User: The target is a TerB-C domain-containing protein from unclassified Lachnospiraceae, possibly just one domain of it: MDEKTKLKKVMDLIDKLAEPDDSDDIARLELEIREITGKSDLSANECKEYWGWTSLEELAKRFLLPTPQAQGLSDEELAIIVEKIANVEYSESEMDYQLDVLAKETGLINVSDYIFYPNLIGLELNADVQEIIDKILADRMR

The starting design is a 71-residue minibinder: MFRLPGRRRRDEKKALIAINFLFERARRAHRAGLIDDEEFRELAREVENVDVNSFEEMQKLYQRLREALNR

Folding the sequences together gives this model.
């Protein structure tokens, strides 16, 4: 199944799971979306009221991205990711994914503080990206 | 989502990204039973209704989400 067809099918499944009608078999729909995405824990609950916080297409893209895992990134690779996040160079779904990867890579569950609210971790709110990178590298669990 | 001009656009967009990131974690925590239905509905309503042009409201919501996750 090509990427475009996968996306459209996941979008359709999300809509049905978010607002099922009487003819919809929720358990079957959950099995279908789990099989397509490879994520055994997806359920109707992740689809509820998505329009309050994201778009259908972005949610489908999030579901199709891999489960975030530490990748053994070099300092230079990690710095590139932090820079792209801070400069908003990723799409919405990619941003969420890369923040999770970064958290797992660094062991910093609060890594979003460093980038978005650096005053919470002892920097100035207007800290530049290099200061943020240096602080993450200093604080990471390695 | 929406268009923001210049440097102010980037700062406001970053705040939305931060909120979306923590809210997705709140949804996962709710699914795992760590946040009850009433608290999650309240968080979801706060995200839906926040004034995205208010730096103070966005930061307070971020901290609210962070506290819900760090119980």
């Amino acid at each position: 199944m090509d990427e475009k067809t996968k996306l459209k099918k996941v979008m359709d499944l999300i809509d049905k799971l978010a607002e099922p009608d009487d003819s919809d078999d929720i358990a079957r729909l959950e099995l279908e979306i789990r099989e397509i995405t490879g994520k055994s824990d997806l359920s109707a609950n992740e689809c509820k009221e998505y329009w309050g916080w994201t778009s259908l297409e972005e949610l489908a893209k999030r579901f199709l991205l891999p489960t975030p895992q530490a990748q053994g990134l070099s300092d230079e690779e990690l710095a590139i990711i932090v820079e792209k996040i801070a400069n908003v160079e990723y799409s919405e779904s990619e941003m969420d994914y890369q923040l999770d990867v970064l958290a797992k890579e660094t062991g910093l569950i609060n890594v979003s503080d460093y980038i978005f609210y650096p005053n919470l971790i002892g920097l100035e709110l207007n800290a530049d990206v290099q200061e943020i990178i240096d602080k993450i590298l200093a604080d990471r669990m390695r | 989502m929406f268009r923001l001009p210049g440097r102010r656009r980037r700062d406001e967009k970053k705040a939305l990204i931060a909120i979306n990131f923590l809210f997705e974690r709140a949804r996962r925590a709710h699914r795992a039973g760590l946040i009850d239905d009433e608290e999650f509905r309240e968080l979801a309503r706060e995200v839906e209704n926040v004034d995205v042009n208010s730096f103070e409201e966005m930061q307070k919501l971020y901290q609210r989400l962070r506290e819900a996750l760090n119980r």

Where do they meet?

Expert: The binder's first helix runs along the target's Val88, Met95, Leu99 and Phe116, with charged side chains reaching Glu46, Arg62 and Asp100. Its third helix lies against the target's Asp113 and Tyr117. All structures and binding effects here are computed, not measured, and may be mistaken.

User: What does Glu24Asp+Tyr62Asn do to the binder?

Expert: It ranks far worse, with no reliable pose. Glu24 in helix 1 forms a salt bridge with the target's Arg62, while Tyr62 in helix 3 hydrogen-bonds to the target's Ser112 and Asp113 and rests against Tyr117 and Leu120. Both replacements are shorter and may not reach.

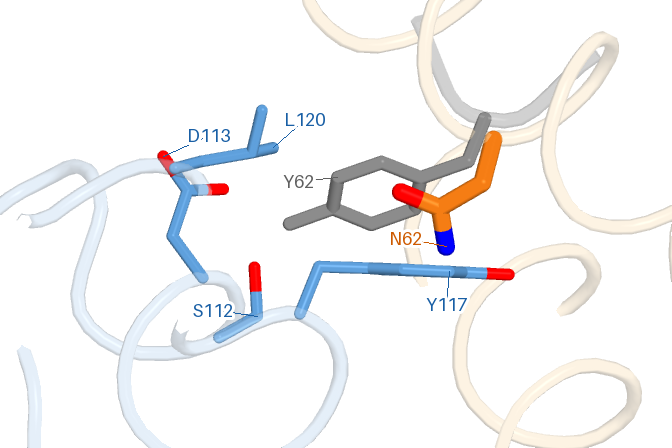
Tyr62Asn overlaid on the earlier pose near Ser112, Asp113, Tyr117 and Leu120, with the old side chain gray, the new orange and target residues blue. Throughout, dashed lines are the polar contacts of just the one model drawn; the text goes by what most predictions agree on, which may be fewer bonds.

User: And Glu24Arg?

Expert: Predicted binding is essentially unchanged. Arginine trades the salt bridge to the target's Arg62 for one to Asp96 and hydrogen-bonds to Thr54. With both charges nearby, either sign apparently finds a partner.

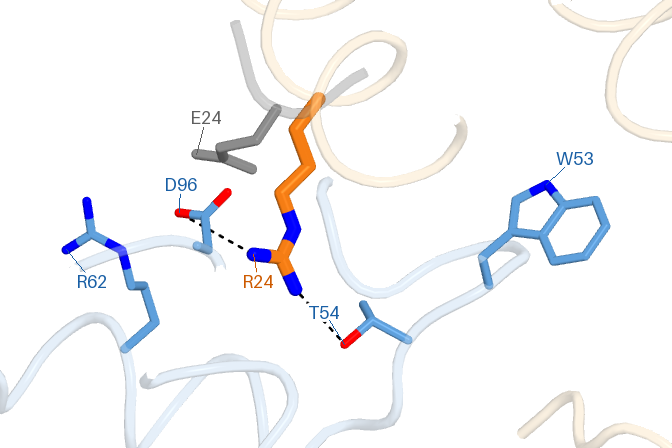
Glu24Arg with the target's Trp53, Thr54, Arg62 and Asp96.

User: What about Met58Phe?

Expert: Computed binding drops sharply, and the placement becomes uncertain. Met58 in helix 3 only grazes the target's Tyr117, so lost contacts explain little; a rigid ring may not fit.

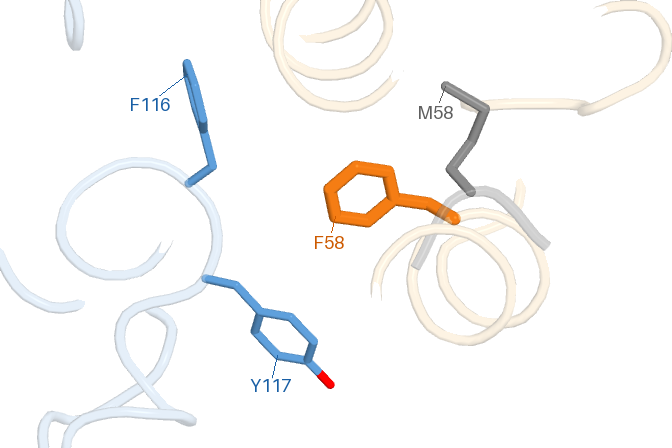
Met58Phe beside the target's Phe116 and Tyr117.

User: Lys13Val+Phe21Glu?

Expert: This variant ranks much worse and lacks a dependable pose. In the running best, Lys13 leans on the target's Val88, and Phe21 on Leu99, Asp100 and Ser112. Glutamate beside that aspartate could be repelled, though neither mutation is isolated.

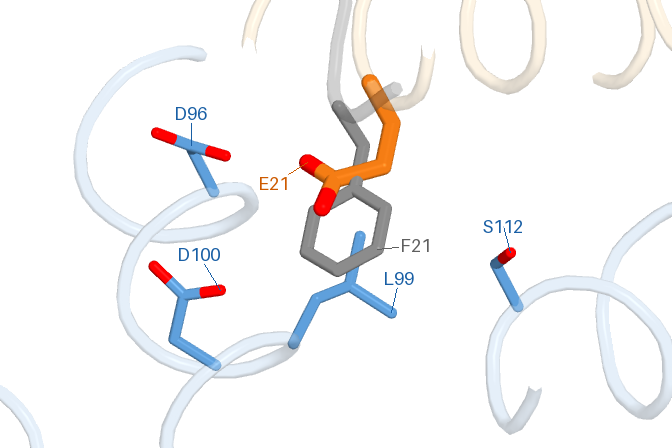
Phe21Glu among the target's Asp96, Leu99, Asp100 and Ser112.

User: How does Phe21Tyr+Tyr62Glu fare?

Expert: Predicted binding is greatly reduced, with no trustworthy pose. Position 21 keeps a ring, whereas position 62 exchanges its ring for a negative charge near the target's Asp113. That looks the likelier cause.

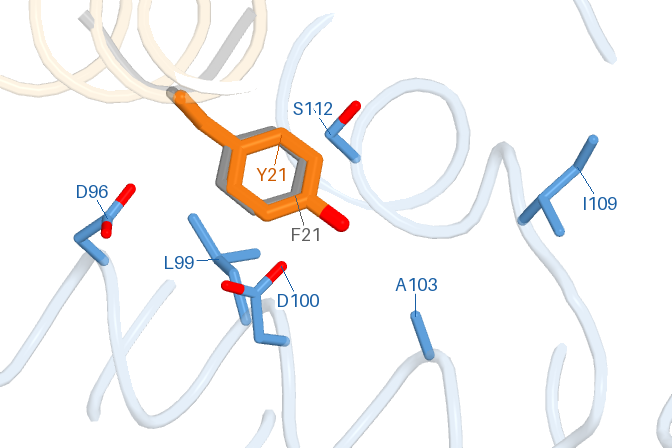
Phe21Tyr overlaid on the earlier pose near the target's Leu99, Asp100 and Ser112.

User: Phe55Trp?

Expert: It is predicted to bind more weakly. Phe55 in helix 3 nestles against the target's Tyr117 and Leu125, but tryptophan merely brushes Leu125. The larger ring seems to fit less well.

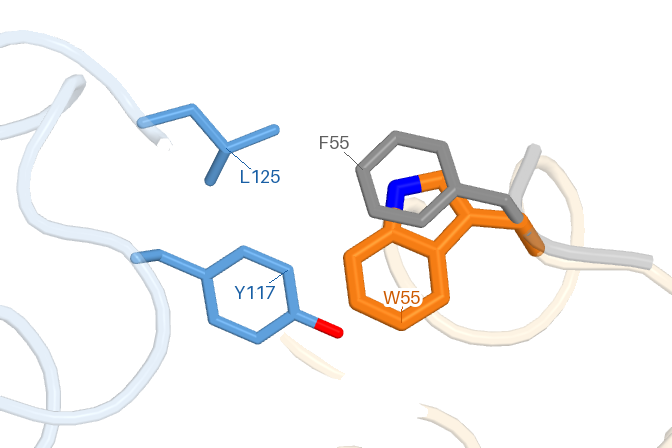
Phe55Trp with the target's Tyr117 and Leu125.

User: What happens with Arg25Asn+Tyr62Val?

Expert: Computed binding goes down steeply, and the binder adopts a different pose. Asn25 has no lasting contact to replace arginine's salt bridge with the target's Asp100. Val62, unable to make tyrosine's hydrogen bonds, ends up against the target's Gly52 and Trp53.

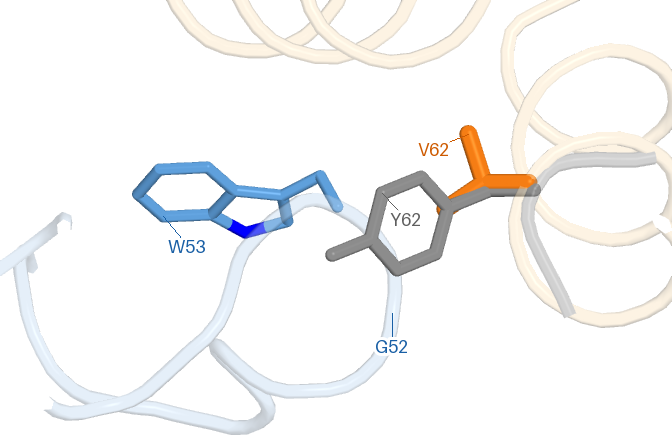
Tyr62Val by the target's Gly52 and Trp53, with the old binder superimposed.

User: Glu24His+Arg66Trp?

Expert: It ranks about level with the running best. His24 gives up the salt bridge to the target's Arg62 and touches Trp53. In helix 3, Trp66 replaces a salt bridge to the target's Asp113 with a hydrogen bond and lies against Ile109 and Asn110. The new contacts may offset the losses.

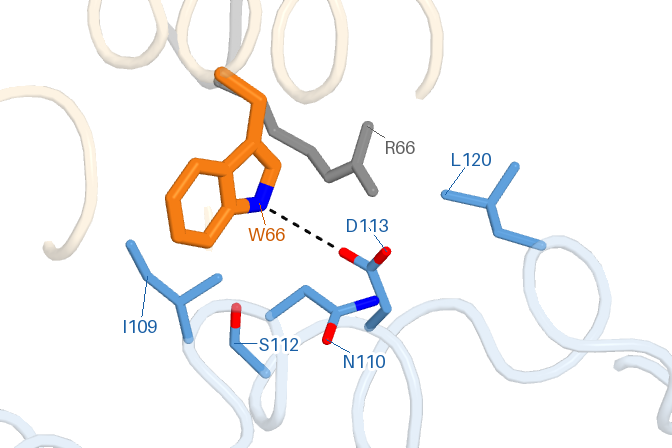
Arg66Trp near the target's Ile109, Asn110 and Asp113.

User: And Arg28Lys?

Expert: Predicted binding hardly moves. Arg28 in helix 1 pairs with the target's Asp100, which lysine scarcely reaches. That bridge seems dispensable, perhaps because the binder's Arg25 also engages this aspartate.

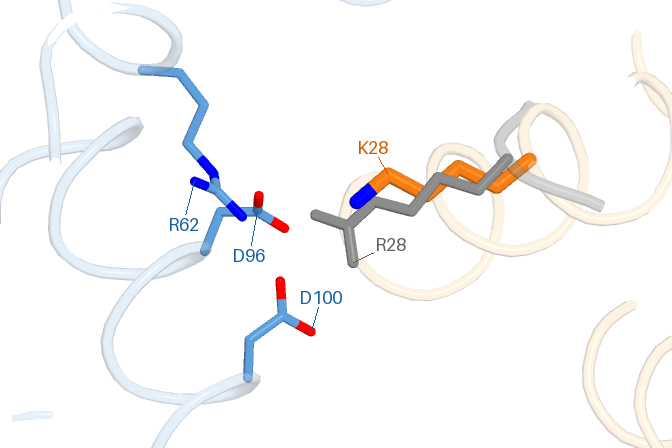
Arg28Lys with the target's Arg62, Asp96 and Asp100.

User: What about Phe23Pro+Glu24Arg?

Expert: The pair ranks far worse, without a convincing pose. Glu24Arg alone is neutral, which points to proline: it removes the ring resting on the target's Trp53 and probably disrupts helix 1.

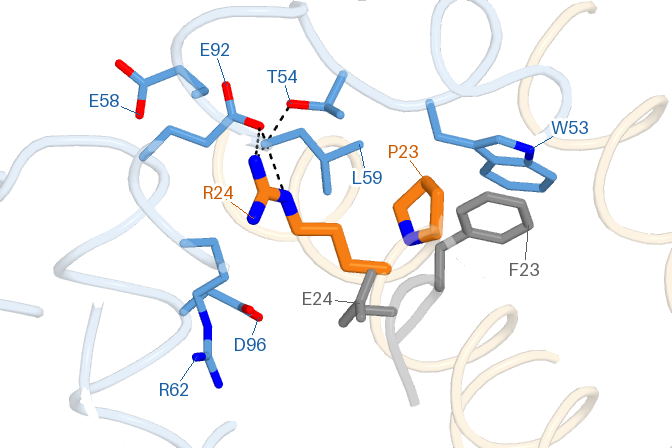
Phe23Pro and Glu24Arg near the target's Trp53, Thr54, Arg62 and Asp96.

User: Tyr62His?

Expert: It is predicted to bind far more weakly. Histidine still hydrogen-bonds to the target's Asp113 and touches Tyr117, but loses Ser112 and Leu120. This lone mutation suggests that tyrosine's length and hydroxyl matter.

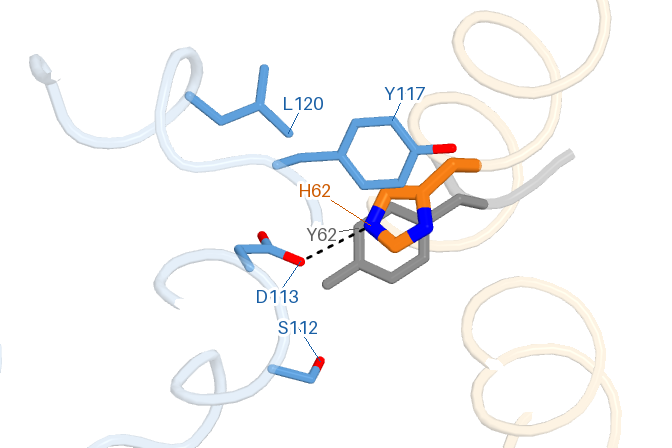
Tyr62His among the target's Ser112, Asp113, Tyr117 and Leu120.

User: Ala15Ile+Glu48Met?

Expert: Computed binding falls a long way. Position 15 skims the target's Tyr117 before and after, and Met48 in helix 2 brushes Gly52 and Trp53, where glutamate has no stable contact. The binder's Phe21 and Tyr62 lose some packing, but the contacts don't explain so large a drop.

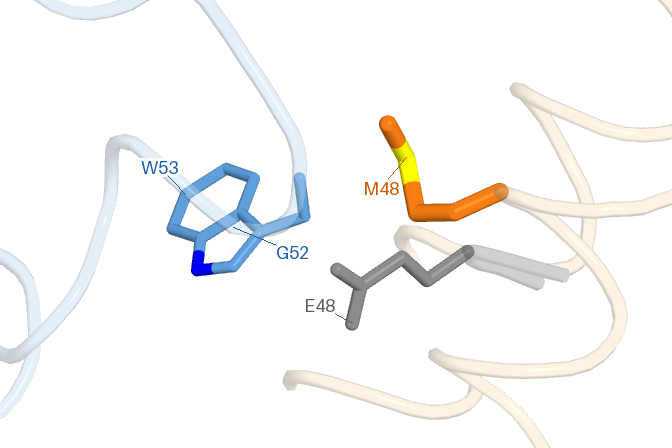
Glu48Met beside the target's Gly52 and Trp53.

User: What does Arg10Glu do?

Expert: It ranks about the same. Arg10 in helix 1 only skims the target's Asn87 and Val88, and glutamate just grazes Asn87. Charge seems to matter little at this edge.

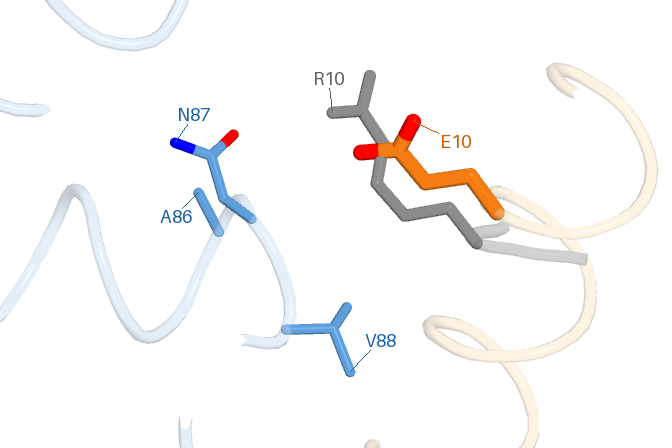
Arg10Glu by the target's Ala86, Asn87 and Val88.

User: Tyr62Phe+Arg66Gly?

Expert: Predicted binding is much reduced, and the pose shifts. Phe62 lacks the hydroxyl and moves to the target's Thr54, while glycine forfeits the salt bridge to Asp113 and may loosen the helix. Either could be responsible.

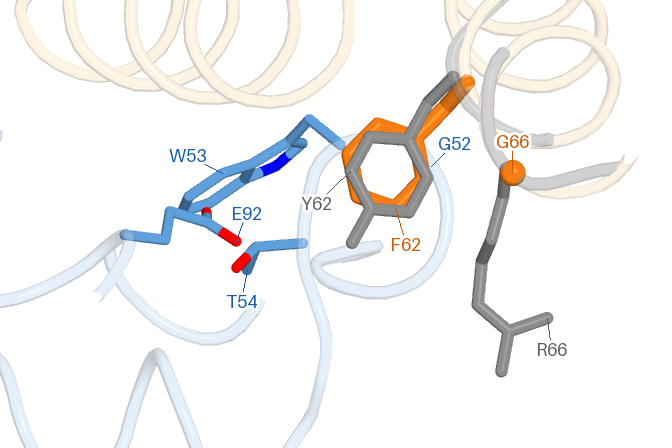
Tyr62Phe and Arg66Gly with the target's Trp53 and Thr54, the old binder superimposed.

User: Ala18Lys?

Expert: The variant ranks far worse, and no credible pose emerges. Ala18 in helix 1 sits against the target's Phe116, probably leaving no room for a long, charged side chain.

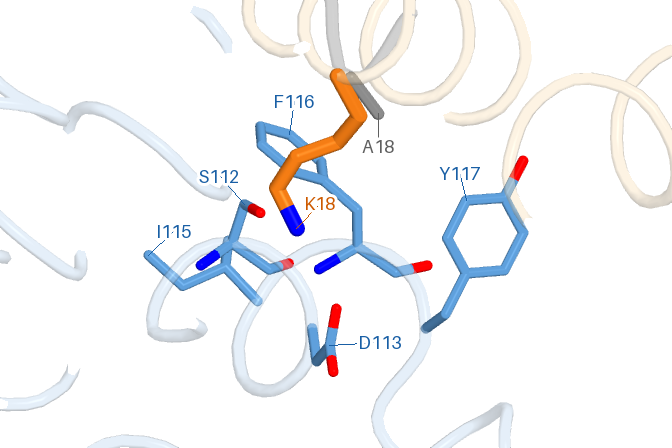
Ala18Lys overlaid on the earlier pose near the target's Ile115, Phe116 and Tyr117.

User: How about Arg31Leu+Glu48Phe?

Expert: Computed binding goes down heavily, leaving the pose unresolved. Leucine cannot keep Arg31's salt bridge to the target's Glu46. However, both variants that make the binder's position 48 hydrophobic fare badly, so the cause is unclear.

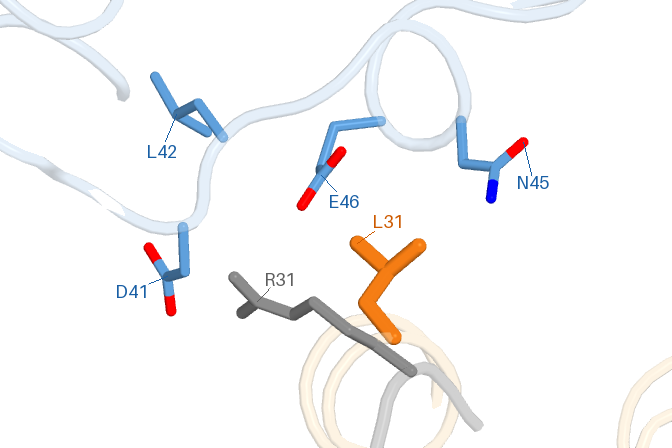
Arg31Leu near the target's Asn45 and Glu46.

User: And Phe21Tyr alone?

Expert: It is predicted to bind far more tightly and becomes the running best. The ring keeps its contacts with the target's Leu99, Asp100 and Ser112, reaches Asp96, and adds a hydrogen bond to Asp100. Tyrosine seems suited to a spot that is part greasy, part acidic. This also implicates Tyr62Glu in the earlier pairing.

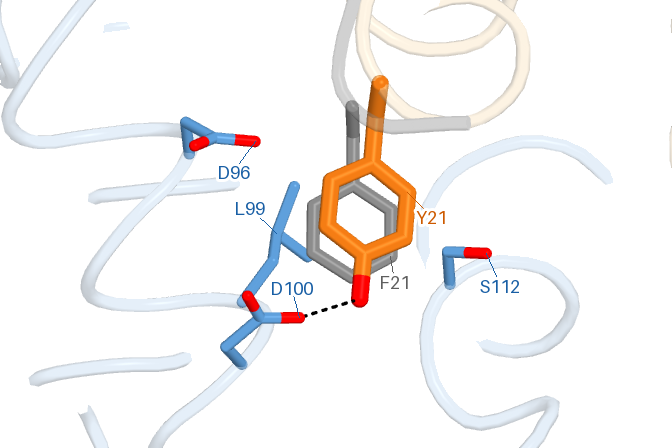
Phe21Tyr among the target's Asp96, Leu99, Asp100 and Ser112.

User: What does Arg10Leu+Ile17Thr do on top of that?

Expert: Predicted binding is improved, and both mutations are kept. Leu10 rests on the target's Asn87 as well as Val88, which arginine also touches in the Tyr21 design. Thr17 retains isoleucine's contacts with the target's Met95 and Phe116 but lets go of Val88. Leucine may cover that valine better, though neither mutation can be credited separately.

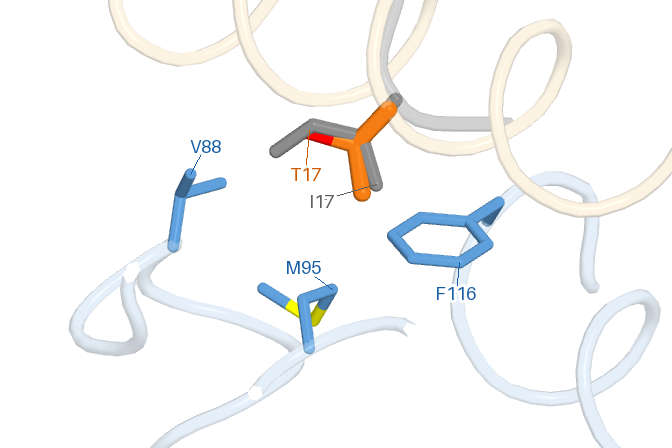
Ile17Thr with the target's Val88, Met95 and Phe116.

User: Which design is best overall?

Expert: The one carrying Arg10Leu+Ile17Thr+Phe21Tyr, which ranks far better than the start and has a confidently predicted interface: MFRLPGRRRLDEKKALTAINYLFERARRAHRAGLIDDEEFRELAREVENVDVNSFEEMQKLYQRLREALNR

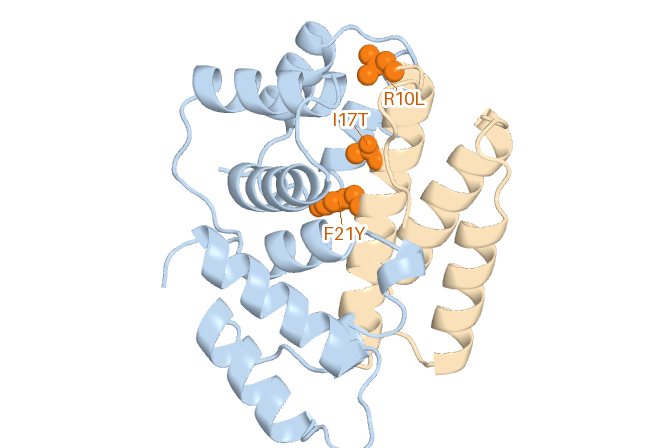
The final complex, with the target pale blue, the binder pale orange and changed side chains as orange spheres.

User: So what does this target want from a binder?

Expert: The predictions favor tyrosine at binder positions 21 and 62, each combining ring packing with hydrogen bonding, to the target's Asp100 and Ser112/Asp113 respectively. They also favor small alanine at 18 against the target's Phe116, phenylalanine over tryptophan at 55, and Leu10 together with Thr17 along the target's Val88 and Met95.

The binder's Arg25 and Arg31 face acidic target residues and look worth keeping, although neither is changed alone. Positions 24 and 28 appear more forgiving, as does 66 with tryptophan.

The predictions argue against replacing the binder's Tyr62, or introducing lysine at 18, phenylalanine at 58 or proline within helix 1. Less certainly, they disfavor glutamate at 21 and hydrophobic residues at 48.